A tryptophan, set among prolines, threonines and a leucine, marks the site where a nanobody meets its target, a glycosyl hydrolase from Actinomycetota. All structures and binding effects here are computed, so experiments might show something different.

Target sequence: MLAASPTSGTVLATTSAGLLMSQDEGTTWTSLAPPEVAVLAAWADEETIVTSSAAGRLATSSDAGQTWTLHPKSIGPAEALWAGRTSDGQLEIIASVNGRVISTTDAGRTTQTLVQ

Starting nanobody: QVQLVETGGGLVQAGGSLRLSCAASGRAFSTLDMAWFRQAPGTEREFVALISLTGSTNYADSVKGRFVISRDNDKNMAYLQMNSLKSEDTAIYYCGASTTYDPNPSSVRRPYDYWGQGTQVTVSS

Here is the predicted structure of the unmutated complex.
């Protein structure tokens, strides 16, 4: 799975070798070490990464993957993940989970169903 | 919100052993990096050991080879096994917890979000 930053050309890849980051449009790659194996990843901005494990536990980094927060509440097994910022600057995460589109601004503590 | 409670302190002769326990409640323990710090009278609080949420450990040079940090996520406990105790180990020992996971835990200056009240360890000669 590939996820490109909308603003920088930095790319994330979820692979069998782990979560990889390229800062040169795929030419070279470095390993990131999220606290659980990431099956989905997204940039919210140039420094902010969101990952989801297979079981739906979210992890976030605000330093481009150097350190992480593991959020305890699962959002369920997601098929797709998007991240961005609200106009107030809050981290917004949108996911498709079991045929529903959900959003959260508190890293999965609470969720709102947007579709279905 | 995490509450931390240390137990296991006491008086022990030099060369002896103690095991400190830190019981955690509130937030899912498996999402926390855990650490022990200590403070002797007239000194600043100093780092002793940490264990990350994935089990990676780091120790202060002064305790390497003598102290072992561990965790039990099923019991929400962190432990500090202290062996070959010296009088210099006399201090109040504090358990700390951080919601920030560091896969390369080399920095003793990272903020810890929660602290216990401490348990006294006294090593007599």
């Amino acid at each position: 799975m590939l996820a490109a930053s909308p603003t920088s050309g930095t790319v994330l890849a979820t692979t069998s070798a782990g979560l990889l980051m390229s800062q040169d449009e795929g030419t070279t790659w470095t390993s990131l070490a999220p606290p659980e194996v990431a099956v989905l990843a997204a940039w919210a901005d140039e420094e902010t990464i969101v990952t989801s494990s297979a079981a739906g536990r979210l992890a976030t980094s605000s330093d481009a993957g150097q350190t992480w927060t593991l959020h305890p509440k699962s959002i369920g097994p997601a098929e797709a993940l998007w991240a961005g910022r609200t106009s107030d600057g809050q981290l917004e995460i949108i996911a498709s989970v079991n045929g529903r589109v959900i959003s959260t601004t508190d890293a999965g503590r609470t969720t709102q169903t947007l579709v279905q | 919100q995490v509450q931390l409670v240390e137990t296991g302190g006491g008086l022990v002769q030099a060369g002896g052993s103690l095991r400190l326990s830190c019981a955690a409640s509130g937030r899912a323990f498996s999402t926390l990096d855990m650490a022990w710090f200590r403070q002797a009278p007239g000194t600043e609080r100093e780092f002793v050991a940490l264990i990350s949420l994935t089990g990676s450990t780091n120790y202060a040079d002064s305790v390497k080879g003598r102290f072992v940090i561990s965790r039990d996520n099923d019991k929400n406990m962190a432990y500090l096994q202290m062996n070959s105790l010296k009088s210099e180990d006399t201090a109040i020992y504090y358990c700390g917890a951080s919601t920030t996971y560091d896969p390369n835990p080399s920095s003793v200056r990272r903020p810890y979000d929660y602290w216990g009240q401490g348990t006294q360890v006294t090593v007599s000669s």

Numbering is sequential along each chain, with no antibody scheme applied. The tryptophan is target W68, and all three of the nanobody's binding loops, CDR1 to CDR3, reach the surrounding patch. Each round makes swaps in the current lead, the best nanobody so far.

Round 1 tries L53→M in CDR2, where the leucine rests against target P35 and L70. With this swap in place, the target is predicted to be engaged less well than by the starting design, which stays the lead. Methionine touches the same residues, so the contacts leave the loss unexplained.

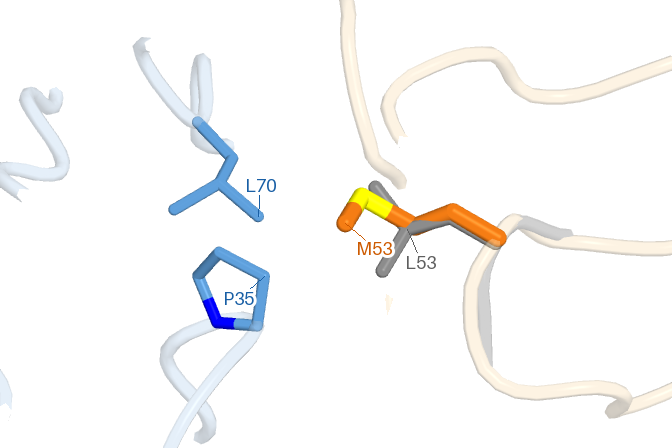
L53→M beside target P35 and L70, with the old side chain gray, the new one orange and target residues blue. Each close-up shows one of several predicted models, with close polar atoms joined by dashes; the description keeps to bonds found in a majority of the models.

Round 2 pairs R27→P in CDR1 with T54→R in CDR2. R27 hydrogen-bonds to the backbone of target L70, while T54 grazes target P35. The modelled complex seems far more loosely bound, and both swaps are dropped. No reliable pose emerges. Proline may distort CDR1, or the long arginine may fit poorly near P35.

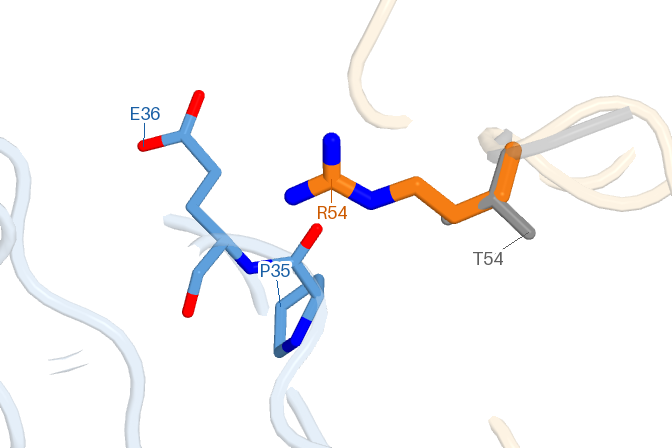
T54→R overlaid on the lead's pose, near target P35 and E36.

Round 3 combines T31→R in CDR1 with Y101→K in CDR3. T31 lies against target L70 and P72. Y101 contacts target P35 and W68, and its backbone hydrogen-bonds to that of W68. Following these swaps, the target is expected to be bound far worse than by the current lead. The binding geometry is uncertain, but two new charges plausibly suit these largely nonpolar surfaces poorly.

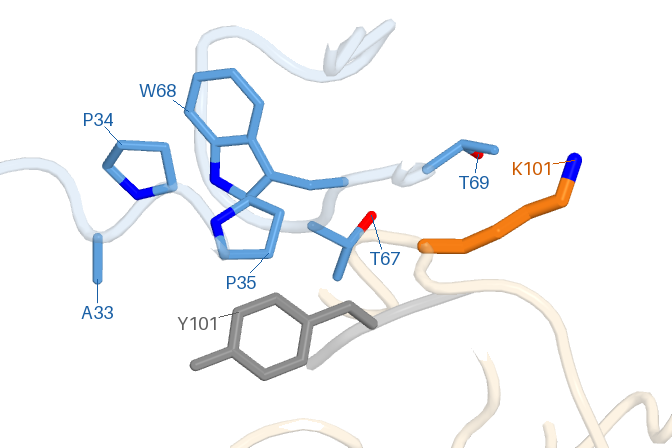
Y101→K overlaid on the lead's pose, with target residues including P35 and W68.

Round 4 tests L53→Y and Y101→F. Both old residues touch target P35, with L53 also reaching L70 and Y101 reaching W68. Predicted engagement is far worse than with the current lead, and the variant cannot be placed reliably. Tyrosine may be too bulky at 53, or the hydroxyl at 101 may matter.

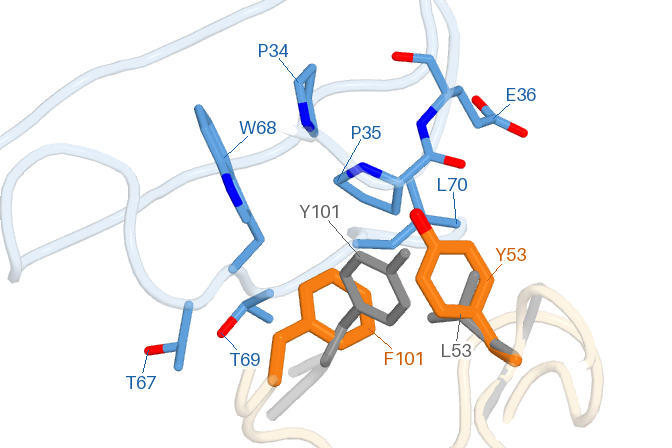
L53→Y and Y101→F overlaid on the lead's pose, around target P35, W68 and L70.

Round 5 makes S30→E in CDR1, where serine only brushes target R57 and L70. The modelled complex seems more tightly bound, and this variant becomes the current lead. E30 forms a salt bridge with R57, and binder R27 gains contact with target P72. Glutamate probably supplies the reach and charge that serine lacks.

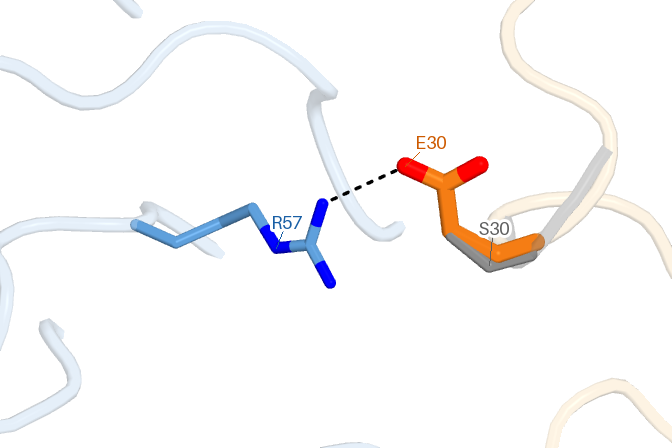
S30→E beside target R57.

Round 6 tries T54→I, at the threonine that skims target P35. The target is expected to be bound about as well as by the current lead, so T54 stays. Isoleucine also just skims P35, suggesting that its extra nonpolar surface goes unused.

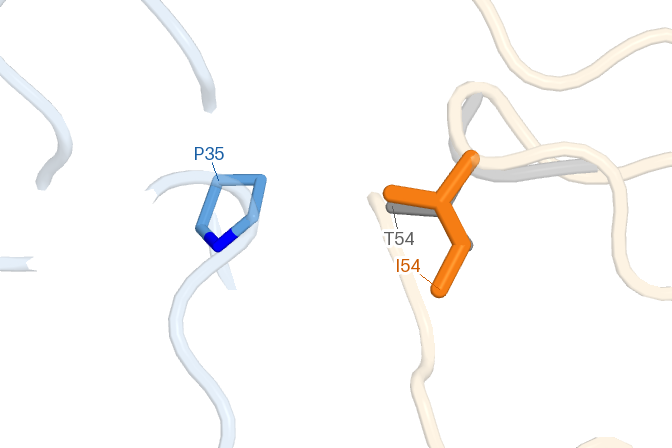
T54→I beside target P35.

Round 7 joins R27→V to T99→E in CDR3. R27 contacts target P72 and the L70 backbone, while T99 lightly touches target W68, T69 and L70. With both in place, the target is predicted to be engaged better, and the pair enters the lead. V27 makes no lasting contact and E99 remains peripheral, so the contacts do not explain the gain, and neither swap can take sole credit.

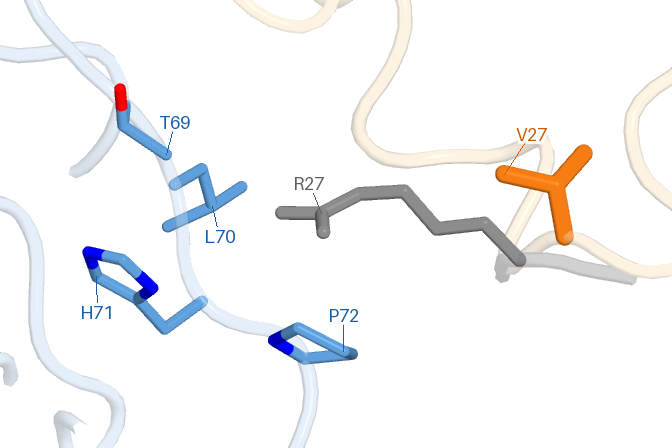
R27→V near target T69, L70, H71 and P72.

Round 8 applies E30→Q and L53→Y, changing the partner of target R57 and the leucine against target P35 and L70. The computed complex seems far looser than the current lead's, with no dependable pose. Glutamine cannot form the salt bridge, and tyrosine may again crowd position 53, though their effects cannot be separated.

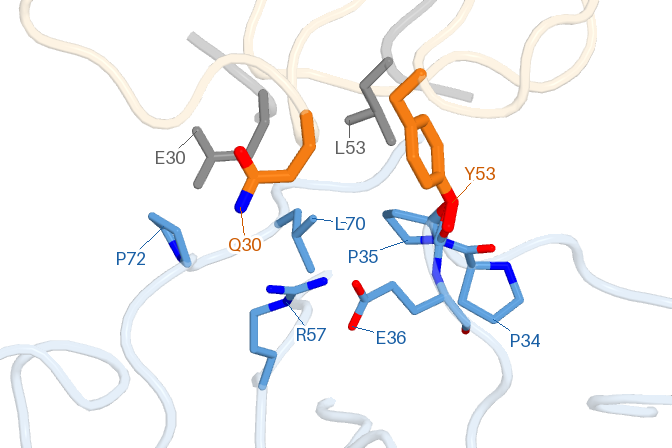
E30→Q and L53→Y with target residues including P35, R57 and L70.

Round 9 makes P103→M in CDR3, where proline sits against target A33. Following this swap, the target is expected to be bound far worse than by the current lead. The new contacts are uncertain. Proline's ring may hold the loop in shape, or the space may be too small for methionine.

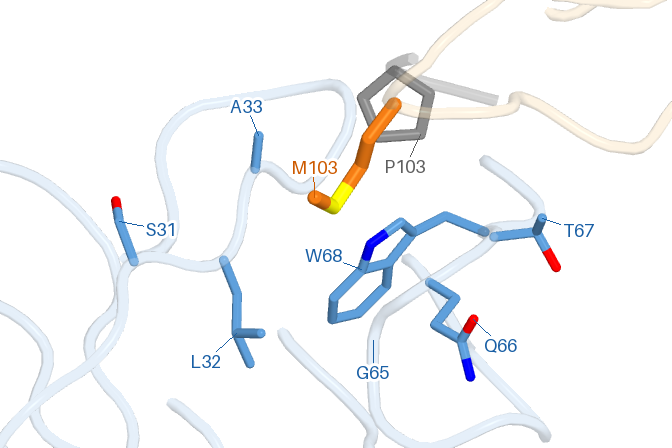
P103→M among target residues including A33, Q66 and W68.

Round 10 returns to L53→M, against target P35 and L70, now in a lead carrying V27, E30 and E99. Predicted engagement is about equal to the current lead's, and leucine stays. Methionine again keeps the same partners. The contrast with round 1 suggests that a swap's effect depends on the surrounding sequence.

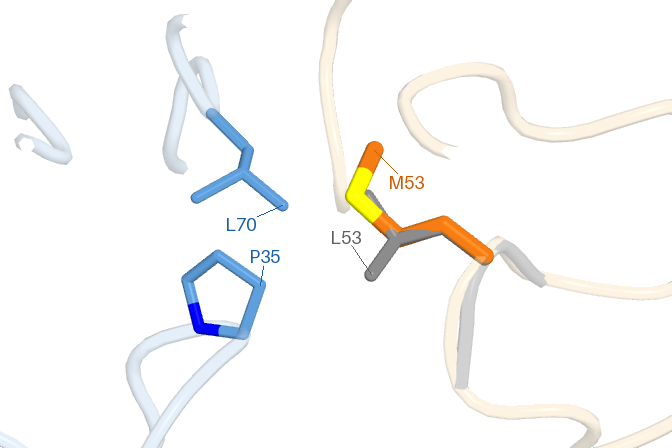
L53→M beside target P35 and L70.

Round 11 combines T100→D and P103→F in CDR3, whose old side chains meet target T67 and A33, respectively. The modelled complex seems much more loosely bound, and neither swap is kept. No trustworthy pose is found. Losing the proline could be enough, as in round 9, though aspartate's charge may add a cost.

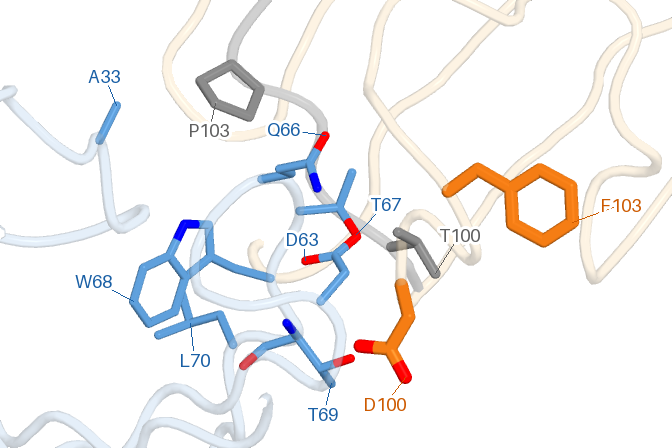
T100→D and P103→F overlaid on the lead's pose, near target A33, D63 and T67.

Round 12 tests V27→R with D102→S in CDR3. V27 has no stable partner, while D102 leans on target T67. The target is expected to be bound worse than by the current lead. R27 recovers its hydrogen bond to target L70 and its contact with P72, but S102 only grazes target Q66 and T67. Either swap could be responsible, and a restored hydrogen bond evidently guarantees no net gain.

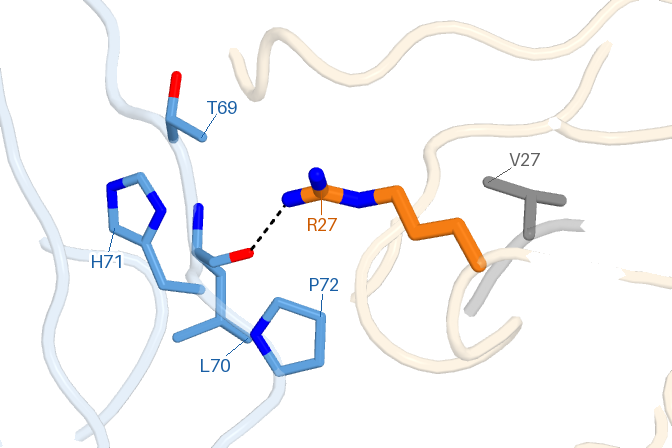
V27→R near target T69, L70, H71 and P72.

Round 13 pairs E30→Q, at the salt bridge to target R57, with Y101→L, at the ring against target P35 and W68. With these in place, the target is predicted to be engaged far worse than by the current lead. The pose is unresolved, but the lost charge, the lost aromatic surface or both are likely causes.

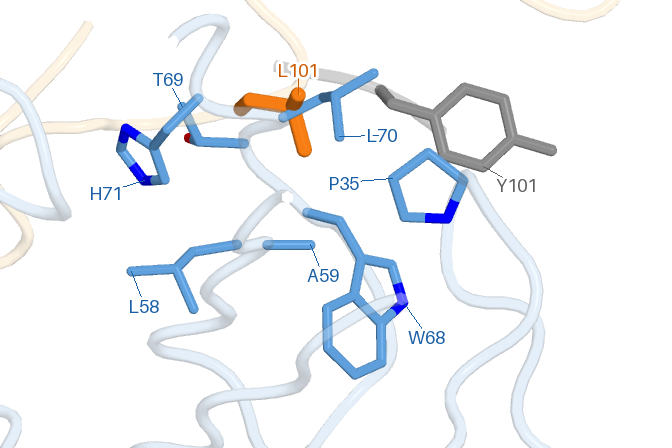
Y101→L overlaid on the lead's pose, with target residues including P35, W68 and L70.

Round 14 combines S52→A and L53→M in CDR2. S52 has no consistent target contact, while L53 meets target P35 and L70. The modelled complex seems more tightly bound, and both swaps join the lead. A52 also lacks a steady partner and M53 keeps leucine's, but binder Y101 now reaches target P34. Since methionine alone is neutral in round 10, alanine appears to make the difference, perhaps by resettling the loop together with M53.

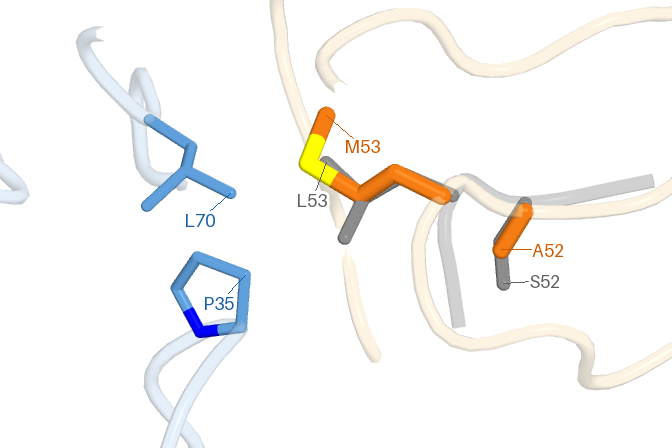
S52→A and L53→M near target P35 and L70.

Round 15 tries T54→S, at a threonine that now rests against target P35. Following the swap, the target is expected to be bound far worse than by the current lead. Serine hardly reaches P35. Threonine's methyl branch probably supports the contact or the loop's shape, consistent with branched isoleucine being tolerated earlier.

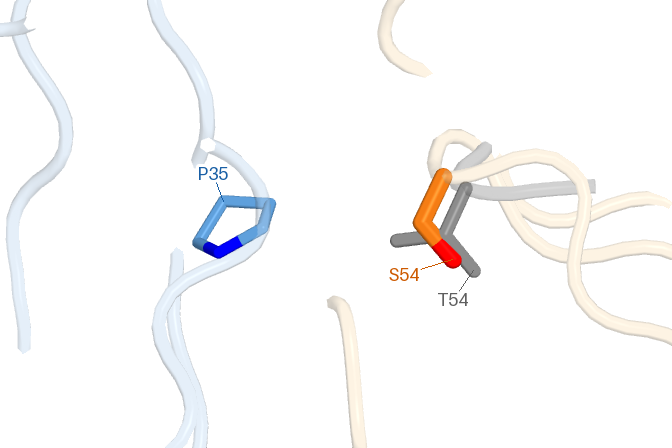
T54→S beside target P35.

Round 16 makes E99→R, where glutamate lightly touches target W68, T69 and L70. With arginine in place, predicted engagement is worse, so E99 stays. The same faint contacts persist and offer no explanation, although a longer-range effect of reversing the charge is possible.

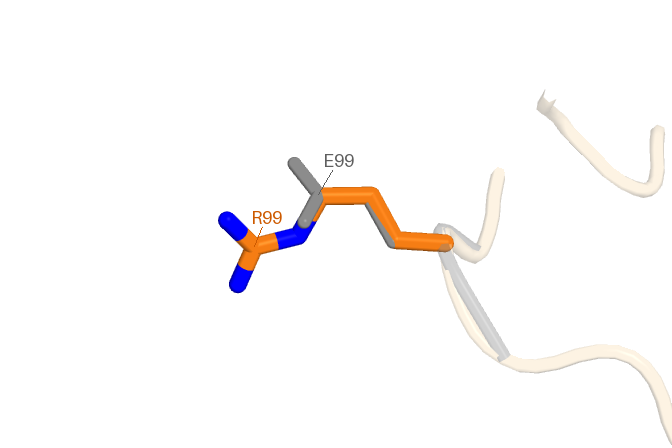
E99→R, with no target residue close enough to be drawn.

The best design is the lead from round 14, carrying R27→V, S30→E, S52→A, L53→M and T99→E. It is predicted to bind far better than the starting nanobody, with a confidently modelled interface.

Final nanobody: QVQLVETGGGLVQAGGSLRLSCAASGVAFETLDMAWFRQAPGTEREFVALIAMTGSTNYADSVKGRFVISRDNDKNMAYLQMNSLKSEDTAIYYCGASETYDPNPSSVRRPYDYWGQGTQVTVSS

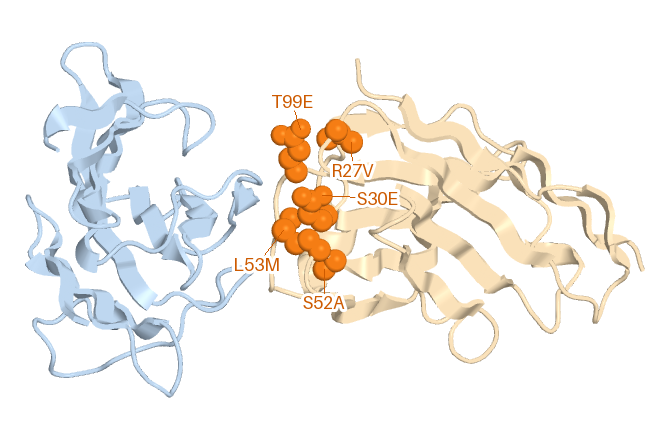
The whole final complex, with the target pale blue, the binder pale orange and side chains that differ from the start as orange spheres.

Against this target, the predictions favor a close, largely nonpolar fit supported by a salt bridge from binder E30 to target R57. In CDR3, they favor tyrosine at 101, covering target P34, P35 and W68 and pairing with the W68 backbone. Beside it, binder T100 and D102 meet target T67, and a compact proline at 103 meets target A33. In CDR1, small A28 and T31 lie against target P72, with T31 also reaching L70. CDR2 does best with alanine at 52 alongside methionine at 53, and a branched threonine at 54 against target P35. Valine at 27 and glutamate at 99 are favored as a pair, despite little direct contact.

The clearest things to avoid are a larger residue in place of P103, serine at 54 and arginine at 99. Replacing Y101, neutralizing E30 or putting tyrosine at 53 also looks unfavorable in the predictions, although that evidence comes only from paired swaps.